Designing a minibinder for CDP-paratose 2-epimerase

The target is bacterial CDP-paratose 2-epimerase, with this sequence: MMRLYFEAEVKSPVLDVKKRFNQELFLKLKPPFMSLELERFDGCERGDEVHLKMGLPGFLQNWVSHITDSSQTESAWEFIDEGKELPHPFTYWKHIHRVEKINETSSRISDSINYRCQSPLLEKLLWGPLWLSFSIRPRVYREVFGG

The starting binder is: SLKETVEEVIEEIKELGLDAAVEAYSKVLGGVEALEEAEDDEEDEEEKEEELMKAYFKAMQALQEALKEQQ

Backbone model:
């Protein structure tokens, strides 16, 4: 199993960040080298689903994930999306989205990703492209929320 | 790290006898090093990220071709 992790500190409280975790933000987080067609976006609540086609132009593959958990405490908001229908070579996908309080005016946004592929070599082969695809997130978060 | 992951891929490709793909993945490693040098400049970083993804695409194609030649 391979893991990716990204974080950013932003100048917005947790609840203000949560209010803007919406379709508009999701589209801004699109990997810059990929085409993405968003077919369904329910939200970030348990039971919500995201249906998309993503890949190189002309070679889009279906990706369906669903929100398996969503929780809010005074100091943090977290939701977990897991792969429901994954393109080859993926066999497992879990993405923990977390926004936690640093102080009254700032938060830490993090993305924790765990995935498996059909073989360990395929997992290593995809780690670099996946890293590049998600590496824009800290920068986008800082642009949107301040930081 | 990205660099360590690419180095491991290169070693596994060599162990599998897929030497034709080694040169392509060596270019990916060069792209990783260029990206690491650009970390303090957002415009240069974005350019290096795009070049690195193109290098990855070429290297994956080269690996696919090398696998076909072994059949």
């Amino acid at each position: 199993m391979m893991r990716l992790y990204f974080e950013a500190e932003v100048k917005s409280p947790v609840l203000d960040v949560k209010k803007r975790f919406n379709q508009e933000l999701f589209l801004k987080l699109k990997p810059p080298f990929m085409s993405l067609e968003l077919e369904r976006f329910d939200g970030c609540e348990r039971g919500d689903e995201v249906h998309l086609k993503m890949g190189l132009p002309g070679f889009l593959q279906n990706w369906v994930s669903h929100i398996t958990d969503s929780s809010q405490t005074e100091s943090a908001w977290e939701f977990i999306d897991e792969g429901k229908e994954l393109p080859h070579p993926f066999t497992y996908w879990k993405h923990i989205h977390r926004v936690e309080k640093i102080n009254e005016t700032s938060s830490r946004i993090s993305d924790s990703i765990n995935y498996r592929c059909q073989s360990p070599l395929l997992e290593k082969l995809l780690w670099g492209p996946l890293w590049l695809s998600f590496s824009i997130r800290p920068r986008v978060y800082r642009e949107v929320f301040g930081g | 790290s990205l660099k360590e992951t690419v180095e491991e891929v290169i070693e596994e490709i060599k162990e599998l006898g897929l030497d034709a793909a080694v040169e392509a993945y060596s270019k990916v490693l060069g792209g990783v090093e260029a990206l690491e040098e650009a970390e303090d400049d957002e415009e240069d970083e974005e350019e290096k990220e795009e070049e690195l993804m193109k290098a990855y695409f070429k290297a994956m194609q080269a690996l696919q071709e090398a696998l076909k030649e072994q059949q």

Every structure here is computed, and every binding outcome is inferred from those models rather than measured.

Trial 1. If we make L35G in the binder, do we lose predicted affinity?

Result: Yes, it falls sharply. Leu35, on the binder's second helix, only grazes target Trp131 and Leu132, and glycine keeps no stable contact. So light a touch hardly explains the loss, but glycine may also destabilize the helix. The starting design remains the current lead.

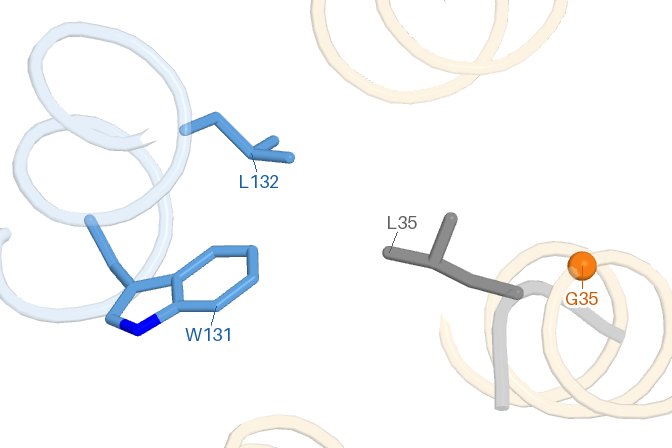
L35G beside target Trp131 and Leu132, with the old side chain gray, the new one orange and target residues blue. The close-ups each come from a single predicted structure, whose polar contacts are dashed; the description keeps to bonds found in a majority of the models.

Trial 2. What is the predicted binding consequence of L35Y?

Result: Improvement. Tyrosine rests against target Trp131 and Leu132, which leucine only brushed, although binder Glu49 loses contact with Leu132. The larger ring probably covers this hydrophobic patch better. L35Y joins the current lead.

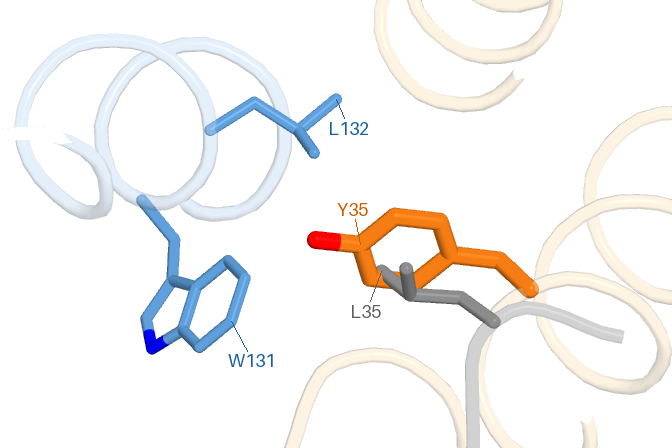
L35Y with target Trp131 and Leu132.

Trial 3. Do E50T and L63Y together make the binder stick better in the model?

Result: Yes, predicted binding improves. On the binder's third helix, Tyr63 keeps leucine's contact with target Leu125 and also reaches Leu121. Thr50 skims target Phe33, where glutamate made no lasting contact. Wider hydrophobic coverage is a plausible cause, though neither substitution is tested alone. Both are carried forward.

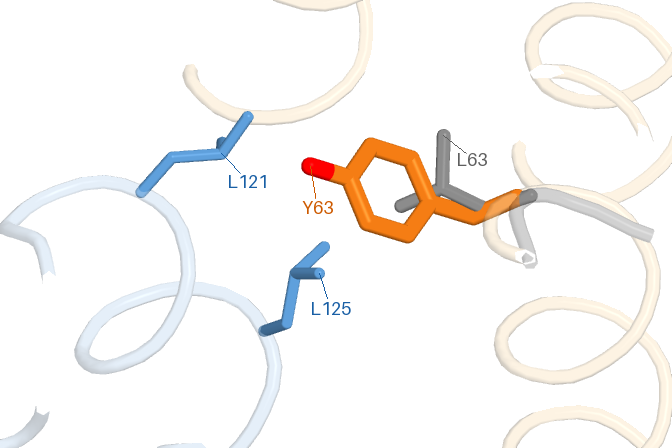
L63Y with target Leu121 and Leu125.

Trial 4. Does Y56F cost us predicted affinity?

Result: No, it is roughly kept. Tyr56, on the binder's third helix, lies against target Gly128, Pro129 and Leu132. Phenylalanine retains Gly128 and Pro129, while binder Thr50 settles onto target Phe33. The hydroxyl appears dispensable. The current lead keeps tyrosine.

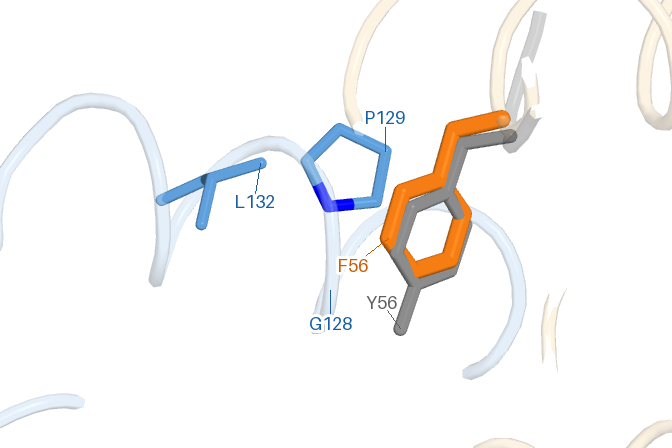
Y56F with target Gly128, Pro129 and Leu132.

Trial 5. What verdict sums up the modelled binding effect of Y56E with Y63L?

Result: Decline, and a steep one. The binder can no longer be placed reliably, so its new contacts are unknown. Earlier designs docked with Leu63, which makes Glu56 the stronger suspect: it would put a charge against nonpolar target Pro129 and Leu132. Neither substitution is kept.

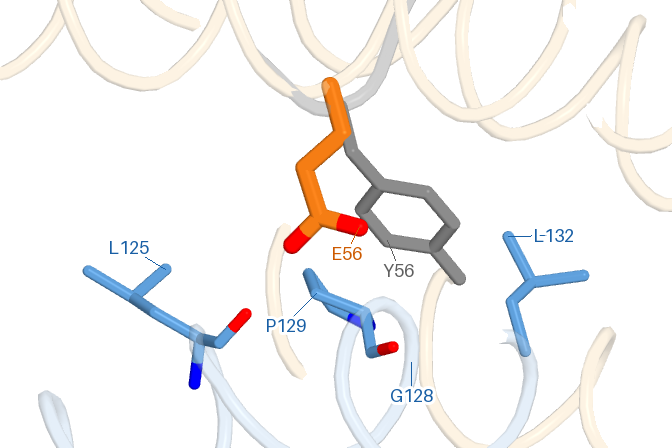
Y56E laid onto the earlier design's pose, with target Leu125, Gly128, Pro129 and Leu132.

Trial 6. Is the binder expected to hold on more tightly with I13L and Y56L?

Result: No, predicted binding is much worse. Binder Leu56 meets target Gly128 and Pro129 but misses Leu132. On the first helix, position 13 loses its faint touch on target Leu125, and elsewhere binder Glu46 leaves target Pro32. Phe56 also missed Leu132 without harm, so the flat ring may be what matters, though I13L could share the blame. Both are dropped.

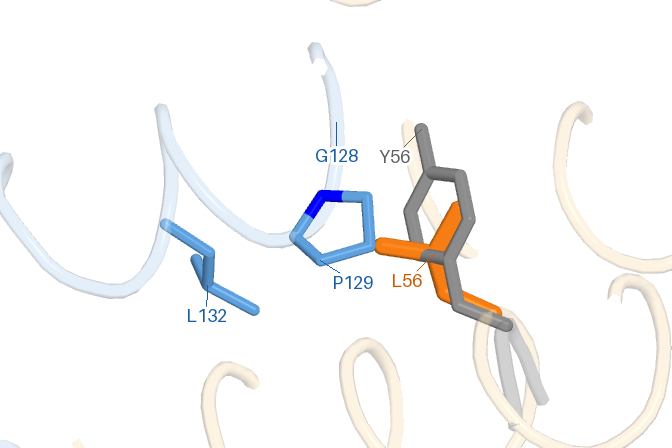
Y56L with target Gly128, Pro129 and Leu132.

Trial 7. If we make E45D and Y56R, does predicted affinity suffer?

Result: Yes, severely. The model finds no trustworthy binding arrangement. Binder Glu45 formed a salt bridge with target Arg139, which the shorter aspartate might struggle to reach. Arg56 would bring a charge to the nonpolar site the tyrosine ring covered. Either could contribute, and the current lead stands.

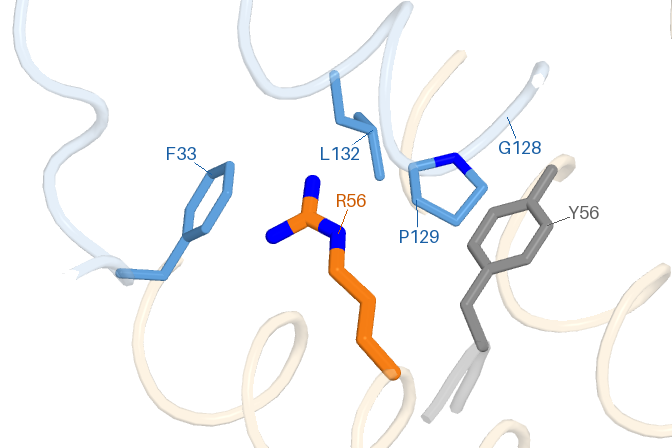
Y56R laid onto the earlier design's pose, with target Phe33, Gly128, Pro129 and Leu132.

Trial 8. What do E12Q and L52V do to predicted binding?

Result: Decline. Binder Gln12, on the first helix, still touches target Leu121, but without a charge it gives up the salt bridge to target Lys124. Binder Val52 still meets target Leu132, though valine is shorter than leucine and less suited to a helix. Closer contact between binder Thr50 and target Phe33 does not compensate. The pair is discarded.

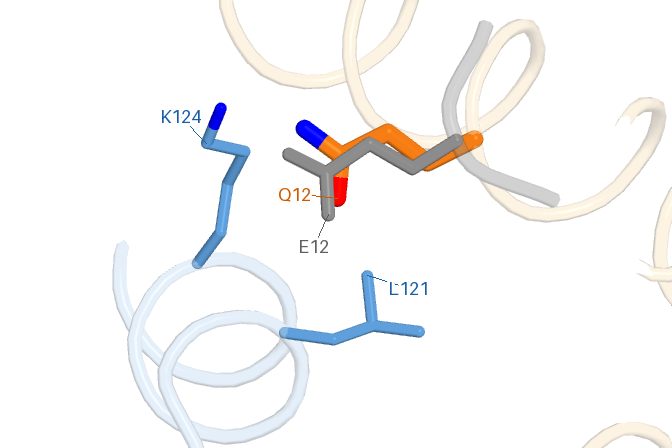
E12Q with target Leu121 and Lys124.

Trial 9. Do Y25L and M53F strengthen binding in the model?

Result: No, predicted binding weakens. Binder Tyr25, on the second helix, sat against target Leu125, which leucine scarcely reaches. Binder Phe53 keeps target Phe33 and Pro129 and adds Met34 and Leu56, but loses Leu132. Binder Val9 and Ile13 also pick up target Leu121. The new contacts may not make up for thinner coverage of Leu125 and Leu132. Neither substitution is retained.

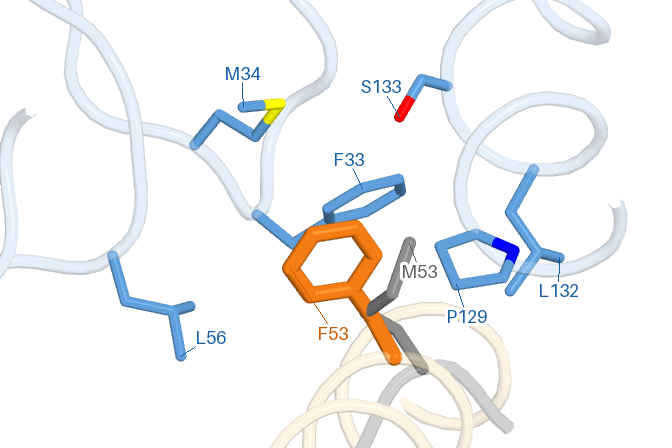
M53F with target Phe33, Met34, Leu56, Pro129, Leu132 and Ser133.

Trial 10. Do we give up predicted affinity by making E8N and L52E?

Result: Yes, a great deal. The docking becomes too uncertain to read contacts from. Asparagine lacks the charge that paired binder Glu8 with target Lys124, and Glu52 would set a carboxylate where leucine met target Leu132. Both changes look chemically unfavorable, but their effects cannot be separated. The current lead is unchanged.

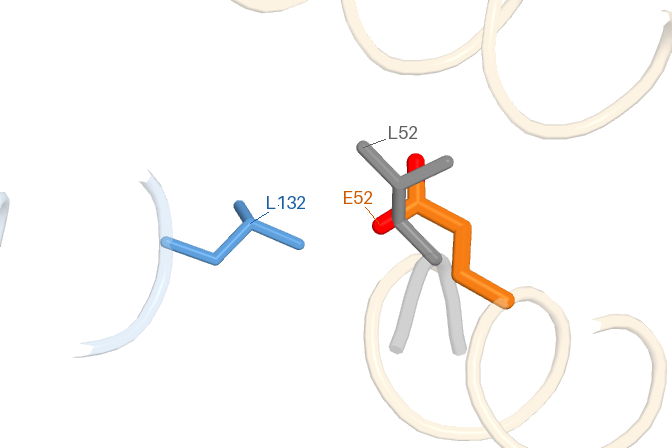
L52E laid onto the earlier design's pose, with target Leu132.

Trial 11. Which verdict describes the computed binding effect of T5H?

Result: Decline. Like threonine, binder His5 lies against target Lys124 and Trp127, and it adds a hydrogen bond to the Lys124 backbone. Binder Glu49 also regains target Leu132. However, binder Glu8 loses its salt bridge, Leu2 leaves target Gly128, and Tyr56 leaves Leu132. The bulkier ring may displace its neighbors, costing more than the hydrogen bond earns. Thr5 stays.

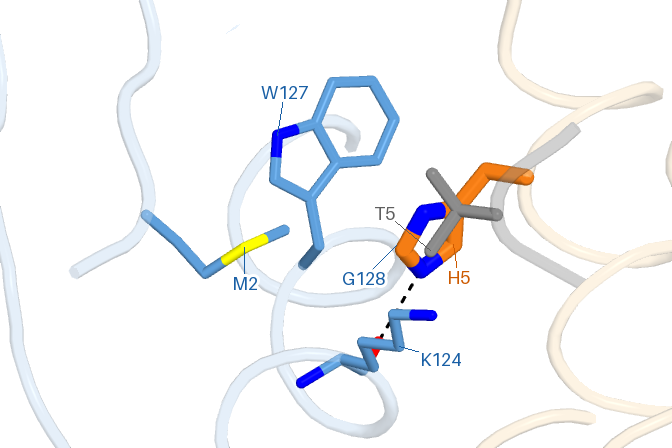
T5H with target Met2, Lys124, Trp127 and Gly128.

Trial 12. Would Y25W with T50E be predicted to bind better?

Result: No, predicted binding stays about where it was. Binder Trp25 covers target Leu125 as tyrosine did, and Glu50 brushes target Phe33 as threonine did. Unless the effects cancel, position 25 accepts either ring and position 50 is tolerant, hinting that Tyr63 mattered more in trial 3. The current lead stays.

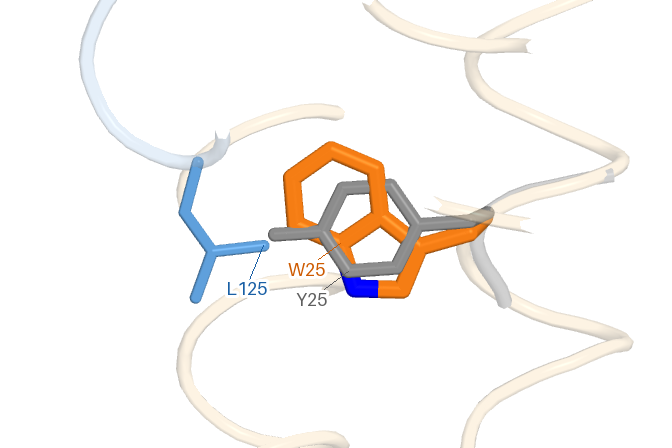
Y25W with target Leu125.

Trial 13. If we combine Y25L and L52V, does predicted affinity drop?

Result: Yes, it falls. Binder Leu25 again only grazes target Leu125, while Val52 still meets target Leu132. Small hydrophobic contacts appear elsewhere, but binder Glu45 and Glu49 lose their salt bridges to target Arg139, and Tyr56 slips off Leu132. Shrinking both side chains may shift how the binder sits. Neither has been tried alone, and neither is kept.

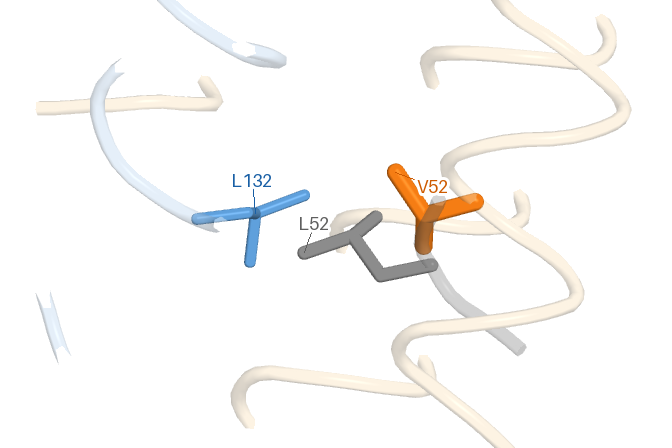
L52V with target Leu132.

Trial 14. How does predicted binding respond to L2F with T5E?

Result: Decline, by a wide margin. Binder Phe2 keeps leucine's contacts with target Trp127, Gly128 and Trp131 and adds Leu132. Binder Glu5 holds Trp127 but leaves target Lys124, and Glu8 loses its salt bridge to that lysine, as it did with His5. Larger residues may crowd this end of the first helix, though neither substitution is isolated. Both are set aside.

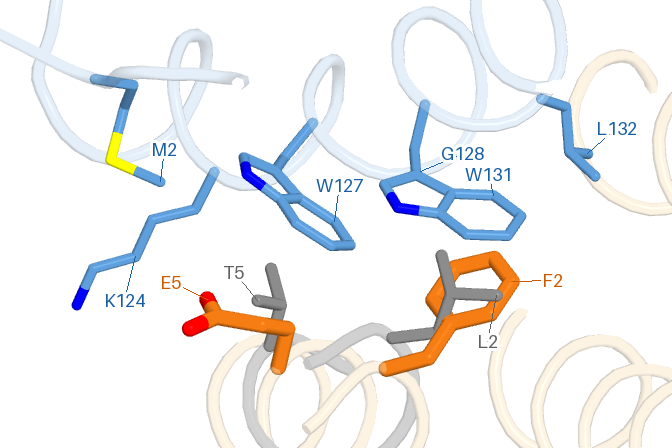
L2F and T5E with target Met2, Lys124, Trp127, Gly128, Trp131 and Leu132.

Trial 15. Do Y35I and F57V give a tighter modelled grip?

Result: No, predicted binding gets worse. Binder Ile35 loses tyrosine's contact with target Trp131 and only skims Leu132. Binder Val57 falls short of target Leu56, which phenylalanine reached. Although binder Glu49 regains Leu132, the smaller side chains probably leave hydrophobic surface uncovered. The current lead keeps both rings.

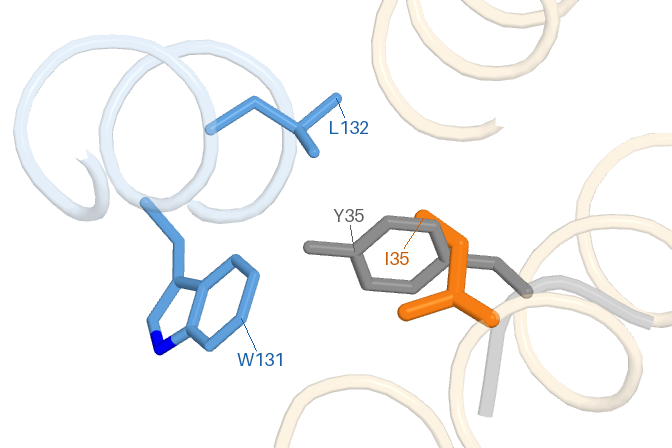
Y35I with target Trp131 and Leu132.

Trial 16. If we make A38S and E49V, do we lose predicted affinity?

Result: No, we gain it. Binder Val49 trades glutamate's salt bridge to target Arg139 for nonpolar contact with target Pro32 and Leu132. Binder Glu46 moves from Pro32 to pair with Arg139, while Glu45 gains target Ile136 and Thr50 rests on target Phe33. Position 38 has no stable target contact either way, so valine is the likelier cause, though it is not tested alone. Both substitutions join the current lead.

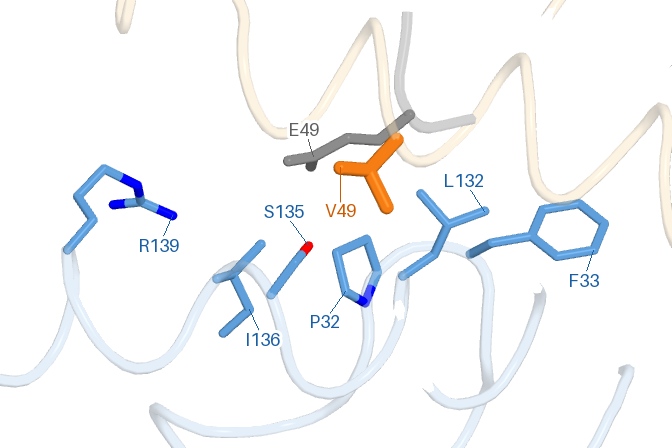
E49V with target Pro32, Phe33, Leu132, Ser135, Ile136 and Arg139.

The best design overall carries L35Y, A38S, E49V, E50T and L63Y. It is predicted to bind far better than the starting design, with a confidently modelled interface.

Its sequence is: SLKETVEEVIEEIKELGLDAAVEAYSKVLGGVEAYEESEDDEEDEEEKVTELMKAYFKAMQAYQEALKEQQ

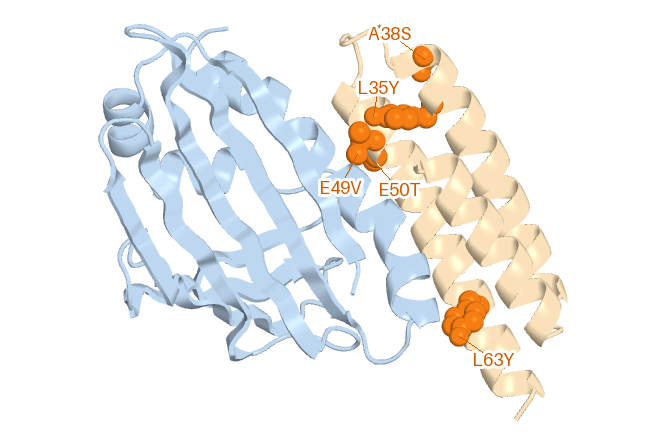
The whole final complex, with the target pale blue, the binder pale orange and side chains that differ from the start as orange spheres.

The predictions favor broad hydrophobic coverage of the target's helical surface from Leu121 to Leu132 and of its loop around Phe33. Aromatic residues suit binder position 35 against target Trp131, position 56 over Gly128 and Pro129, and positions 25 and 63 against Leu125. Tyrosine serves at all four, with phenylalanine an alternative at 56 and probably tryptophan at 25. Binder Val49, Leu52 and Met53 supply nonpolar contact around target Leu132, and Phe57 reaches target Leu56.

At the edges, the models favor acidic partners for the target's basic residues: binder Glu8 and Glu12 for Lys124, and Glu45 and Glu46 for Arg139. Near target Trp127, they prefer binder Leu2 and the compact Thr5. They argue against glycine at binder position 35, charges at 52 or 56, smaller aliphatic residues in place of the rings, and extra bulk that disturbs the Lys124 salt bridges. Much of this rests on paired substitutions, so the pattern is firmer than the verdict on any one residue.